The target is a DUF192 domain-containing protein from Candidatus Peregrinibacteria, possibly a single domain of it.

Target sequence: MLMKHSALLIGTALLLVSCGGSSQGNVAQTGLPMKLIYLISEEKEVVAPVAVELALTDEQRSRGLQFREFLPRERGMLFIFENEEPRSFWMKDTLIPLDIIFFNGSGSYVSSASMTPCTEDPCQKYPSAGPAKYALEVVAGFTEQVGVGEGWKMAF

Starting minibinder sequence: MKIPILALKVPSEDKIEEVKKKLEEELGDLVKKEEPDMKEILEIVKKIIKEYGMENEEGRGLLIPLLAYIDKHNLDIEEVLKLLE

The predicted pose of the binder on its target:
Amino acid sequence: MLMKHSALLIGTALLLVSCGGSSQGNVAQTGLPMKLIYLISEEKEVVAPVAVELALTDEQRSRGLQFREFLPRERGMLFIFENEEPRSFWMKDTLIPLDIIFFNGSGSYVSSASMTPCTEDPCQKYPSAGPAKYALEVVAGFTEQVGVGEGWKMAF
Amino acid sequence: MKIPILALKVPSEDKIEEVKKKLEEELGDLVKKEEPDMKEILEIVKKIIKEYGMENEEGRGLLIPLLAYIDKHNLDIEEVLKLLE
């Protein structure tokens, strides 16, 4: 009974937000699960912890960091895909410059790119250099400042 | 800032183990509760950060075992990150 009441309250709150309407267009998504991940240098001498929002569903991944106006350097969004495949990202409706870092299913670095906001079609695409299961978006400049590159790994 | 928080040098294993033991000693009973008291936990975490000099360049790598402990026990990461600001 308590769990059904909690589920109904959660569902009701979600419906009220949907009925609010005005926030669905140009509003950053919220309420994603948070997780701490670790980027580990090849010789394991440096660790970069990153607090990430997890984008797990097609809707969450498609929305991404759209309409975010600020992202701290220690924060990011981790896109988790069900399969290990080549990926392609874009910056449609994304207001801040970002770095993207791709990792394969074993957590090994695949490739990275710096991305600039896109405000009109067609948006530039930023492909992974190979199959990736994970994509990490962080503030632009993060990859160079931390030194993330070949040989690095991502771990939970 | 001389060393960014985002690129932590890994400390010696002895210091890592020392911090792990301190965290378990000070927080072990508190984090096992069904509804942990985050205010009490954060006060202790703040004291440990200061005790081990994690605010400084030479101690900052000890954030690695601290953050791993927070994550292991599913504590509110956002609240802990606020202590580091």

All structures and outcomes here are computed predictions, and none has been tested by experiment.

Problem. How does the starting binder fare with I to L at position 5, in a loop?

Solution. The variant ranks better and becomes the best design so far. I5 only grazes target P49, whereas L5 brushes V47, A48, P49 and E74. Binder D71 meanwhile loses contact with target L36. Such light contacts do not clearly explain the gain.

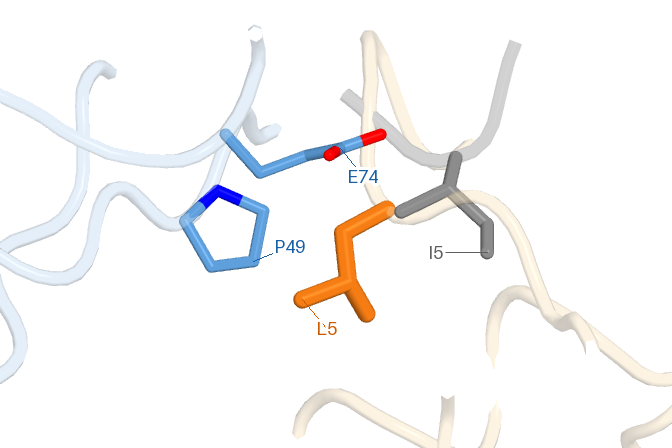
I to L at position 5 near target P49 and E74, with the old side chain gray, the new one orange and target residues blue. Here and below, any dashes link polar atoms that lie close in one sampled model; the text counts only contacts that most of the models share.

Problem. What follows from two loop substitutions, K to Y at position 9 and V to I at position 10?

Solution. The pair ranks far worse and is dropped. K9 hardly reaches target E45, while Y9 lies against V46. I10 keeps the backbone hydrogen bond to target E45 but trades V46 for K44 and V47, and binder L67 loses target L36. Neither substitution can be blamed individually.

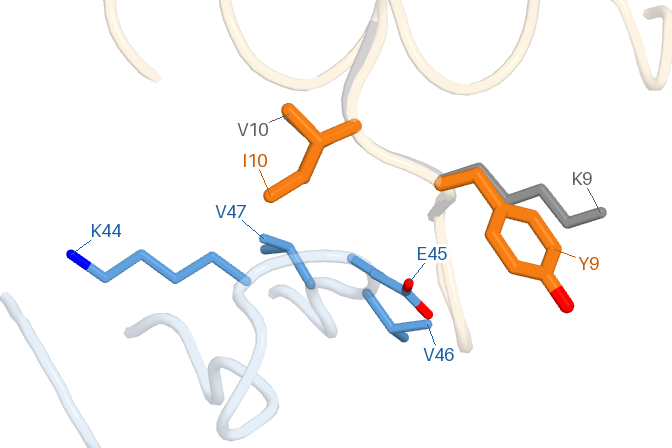
K to Y at position 9 and V to I at position 10, with target K44, E45, V46 and V47.

Problem. What does I to V at position 64, in helix 3, do?

Solution. It ranks worse, so I64 stays. Isoleucine rests against target V47, and valine touches both V47 and Y38. Despite the added neighbor, the shorter side chain may fill this space less well.

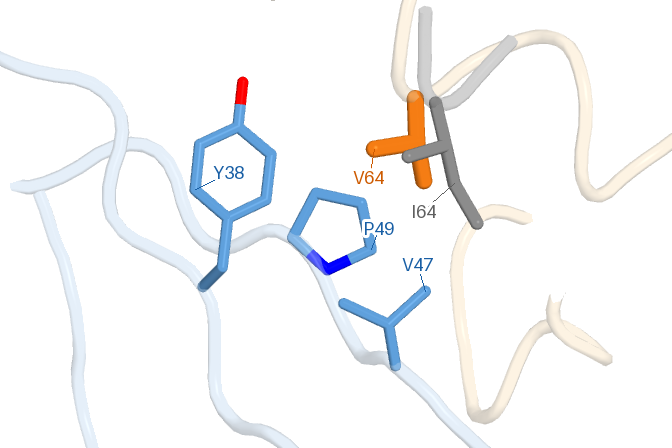
I to V at position 64, with target Y38, V47 and P49.

Problem. How does L to F at position 84, in helix 4, compare?

Solution. The ranking is essentially unchanged, and L84 is retained. Neither side chain touches the target consistently, so the aromatic ring probably has nothing to engage.

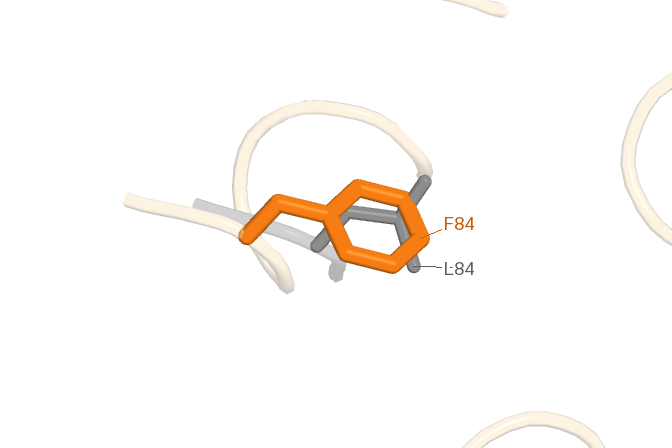
L to F at position 84, with no target residue near enough to show.

Problem. What happens with A to R at position 7, in a loop, together with A to M at position 68, in helix 3?

Solution. This variant ranks better, and both substitutions are carried forward. A7 touches target V146, while R7 also lies along V46 and hydrogen-bonds to the V146 backbone. M68 settles against target Y38, which alanine scarcely reaches. Either longer side chain could account for the gain.

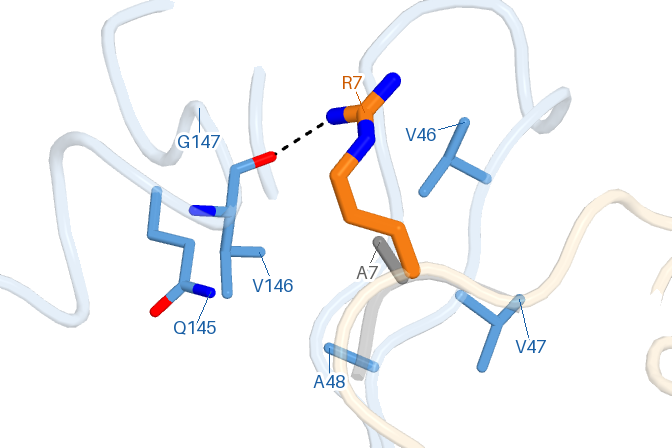
A to R at position 7, with target residues including V46, Q145 and V146.

Problem. What is the effect of L to M at position 81, in helix 4?

Solution. The result ranks better and is now the best design so far. L81 skims target A51 and R75, whereas M81 sits firmly against A51. Binder D71 regains target L36 and binder I77 meets target K35, though binder V10 loses target V46. Flexible, nonpolar methionine may let the helices seat more closely.

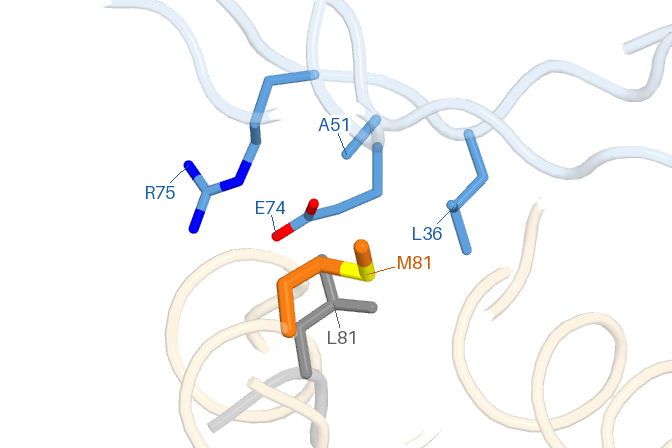
L to M at position 81, with target L36, A51, E74 and R75.

Problem. How does E to Q at position 85, the binder's C-terminus, turn out?

Solution. It ranks far worse and is discarded. E85 forms a salt bridge with target R75, but Q85 finds no lasting partner. The binder repositions: its L6 leaves target R73, F142 and Q145, while its I3 and L5 make new contacts. Glutamine is nearly glutamate's size, which suggests that the charge matters.

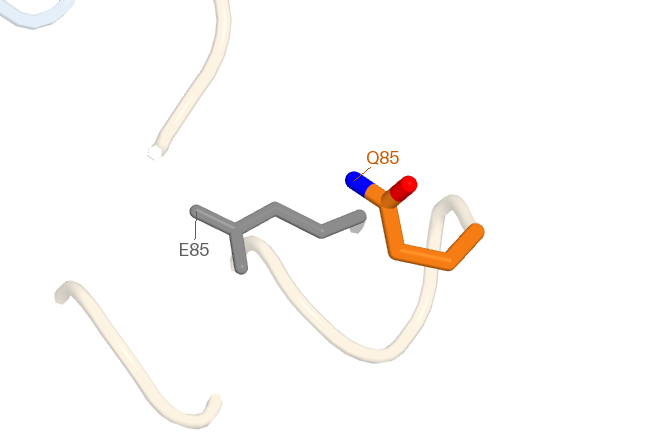
E to Q at position 85, with the old binder overlaid on the new pose and no target residue near enough to show.

Problem. And E to N at position 85?

Solution. Asparagine also ranks far worse, so E85 remains. The salt bridge to target R75 disappears with nothing stable in its place, again pointing to a need for negative charge.

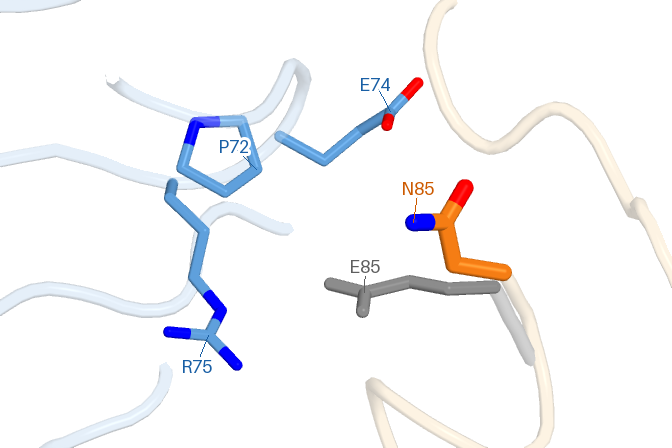
E to N at position 85, with target P72, E74 and R75.

Problem. What comes of L to F at position 8, in a loop?

Solution. The variant ranks far worse, and L8 is kept. Leucine lies against target P49 while its backbone hydrogen-bonds to that of V47. With phenylalanine, the binder cannot be placed reliably. The ring may be too bulky to let the backbones pair.

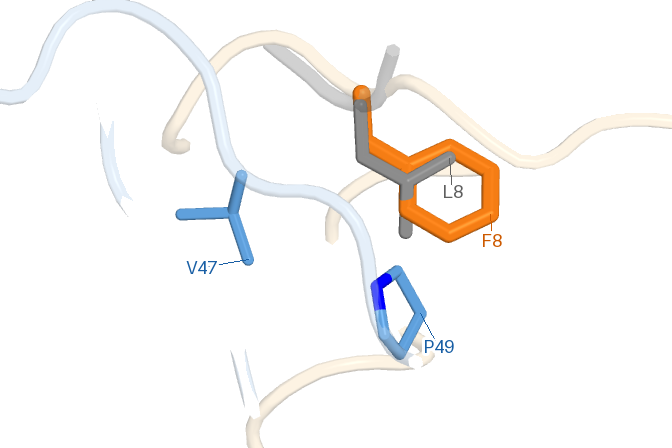
L to F at position 8, with target V47 and P49.

Problem. Where does L to V at position 6, in the same loop, rank?

Solution. It ranks about level with the best design so far, which keeps L6. Leucine contacts target R73, F142, Q145 and V146, and valine retains all but F142. Binder L5 gains a backbone hydrogen bond with target E74, perhaps offsetting that loss.

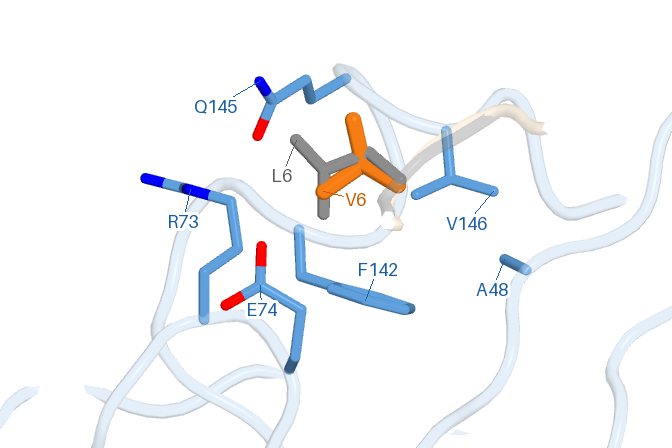
L to V at position 6, with target residues including R73, F142, Q145 and V146.

Problem. What does R to A at position 7 do, with M68 still present?

Solution. The reversion ranks worse, so R7 stays. Alanine still touches target V146 but loses both V46 and the hydrogen bond to the V146 backbone. This isolates a benefit from arginine, probably through its reach and polar tip, and leaves M68's share unresolved.

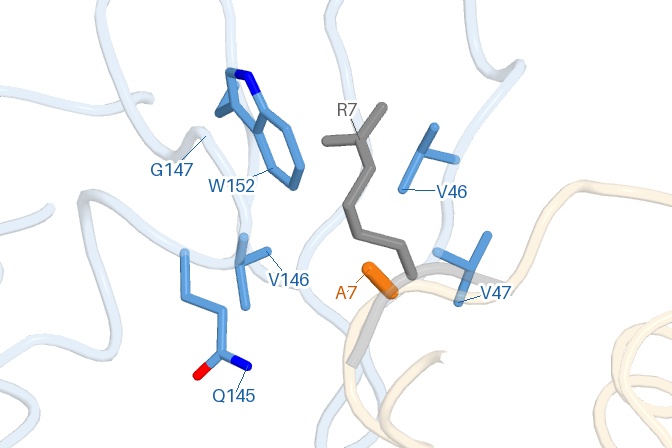
R to A at position 7, with target residues including V46, V146 and G147.

Problem. How does the binder respond to I to A at position 64?

Solution. It ranks far worse, and the substitution is set aside. I64 covers target V47, whereas the alanine variant yields no dependable binding arrangement. Together with the valine result, this suggests that removing more nonpolar bulk here costs more.

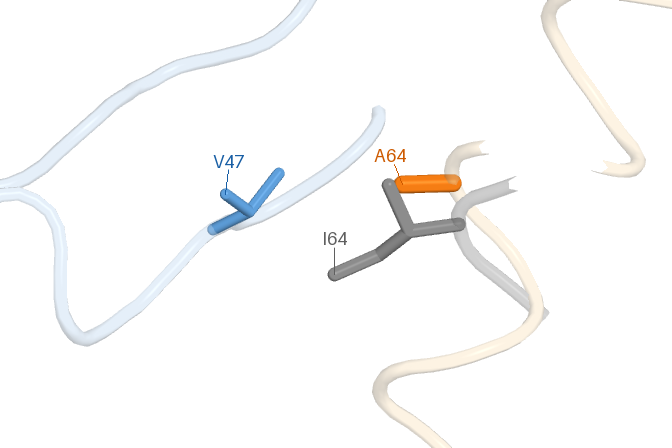
I to A at position 64 near target V47, with the variant overlaid on the earlier design's pose.

Problem. What about E to R at position 85?

Solution. This ranks far worse, leaving E85 in place. The salt bridge is lost, and arginine holds no consistent target contact. The binder moves, its L6 giving up target R73, F142 and Q145 as its L5 takes over R73 and F142. Repulsion from target R75 is possible, but the neutral replacements suggest that losing the acid is enough.

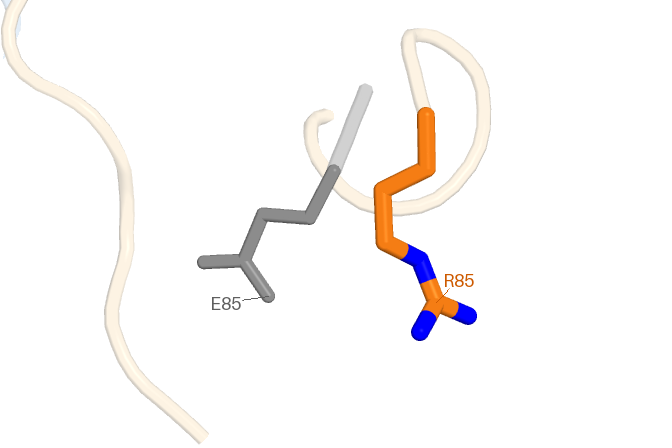
E to R at position 85, with the old binder overlaid on the new pose and no target residue near enough to show.

Problem. What results from E to G at position 78, in helix 4?

Solution. The variant ranks worse and is not kept. E78 also forms a salt bridge with target R75, which glycine only just approaches. Losing that charge pair is a likely cause, and glycine may also loosen the helix.

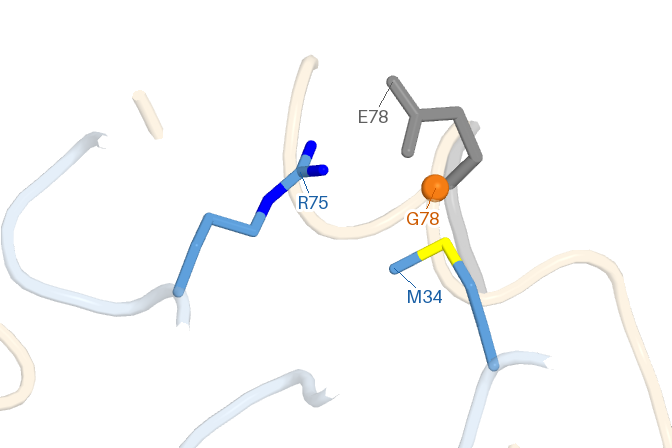
E to G at position 78, with target M34 and R75.

Problem. How does M to R at position 81 fare?

Solution. Arginine ranks far worse, so M81 is retained. Firm contact with target A51 gives way to glancing ones with L36, P49, A51 and E74. Binder D71 loses target L36 and binder I77 loses target K35, although binder V10 recovers target V46. A charged tip probably suits this largely nonpolar patch poorly.

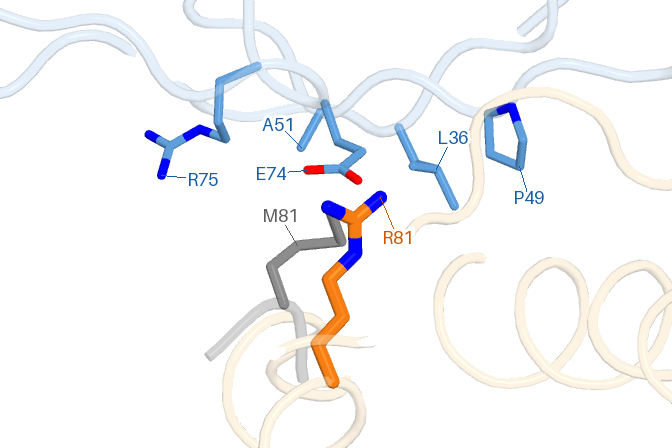
M to R at position 81, with target L36, P49, A51, E74 and R75.

Problem. What is the outcome of I to L at position 64?

Solution. It ranks far worse, and I64 stays. Leucine contacts target Y38 and V46 instead of V47. The binder sits differently, its L6 leaving target R73, F142 and Q145 and pairing with the backbone of target A48. Leucine and isoleucine are the same size, so shape appears to matter as well as bulk.

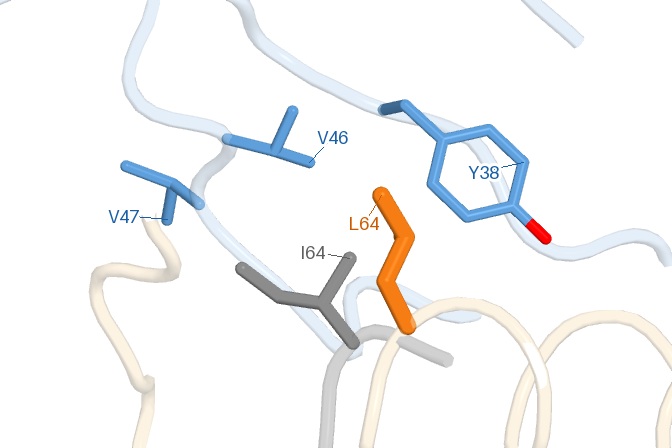
I to L at position 64, with target Y38, V46 and V47.

The best design overall carries I to L at position 5, A to R at position 7, A to M at position 68 and L to M at position 81. It ranks far better than the start, and its interface is predicted with confidence.

Final sequence: MKIPLLRLKVPSEDKIEEVKKKLEEELGDLVKKEEPDMKEILEIVKKIIKEYGMENEEGRGLLIPLLMYIDKHNLDIEEVMKLLE

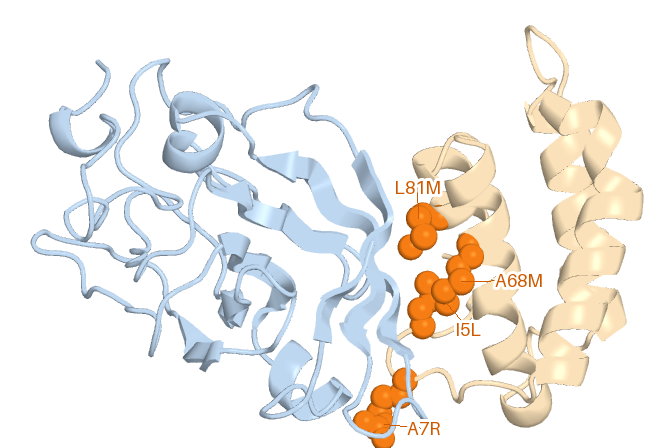
The final complex, with the target pale blue, the binder pale orange and side chains that differ from the start as orange spheres.

Against this target, the predictions favor a binder loop that pairs backbones with target V47 and E45 through positions 8 and 10. In that loop, they favor leucine at 5 beside target E74, leucine or valine at 6 against target R73 and V146, arginine at 7 reaching target V46 and V146, and leucine at 8 on target P49.

On the binder's helices, they favor isoleucine at 64 over target V47 and methionine at 81 on target A51. Binder L67, M68, D71 and I77 cover target K35, L36, Y38 and P49, though none is varied alone. Glutamates at binder positions 78 and 85 supply the negative charge that target R75 appears to want.

The predictions disfavor removing either glutamate, shrinking or reshaping I64, phenylalanine at 8, arginine at 81, and tyrosine at 9 combined with isoleucine at 10.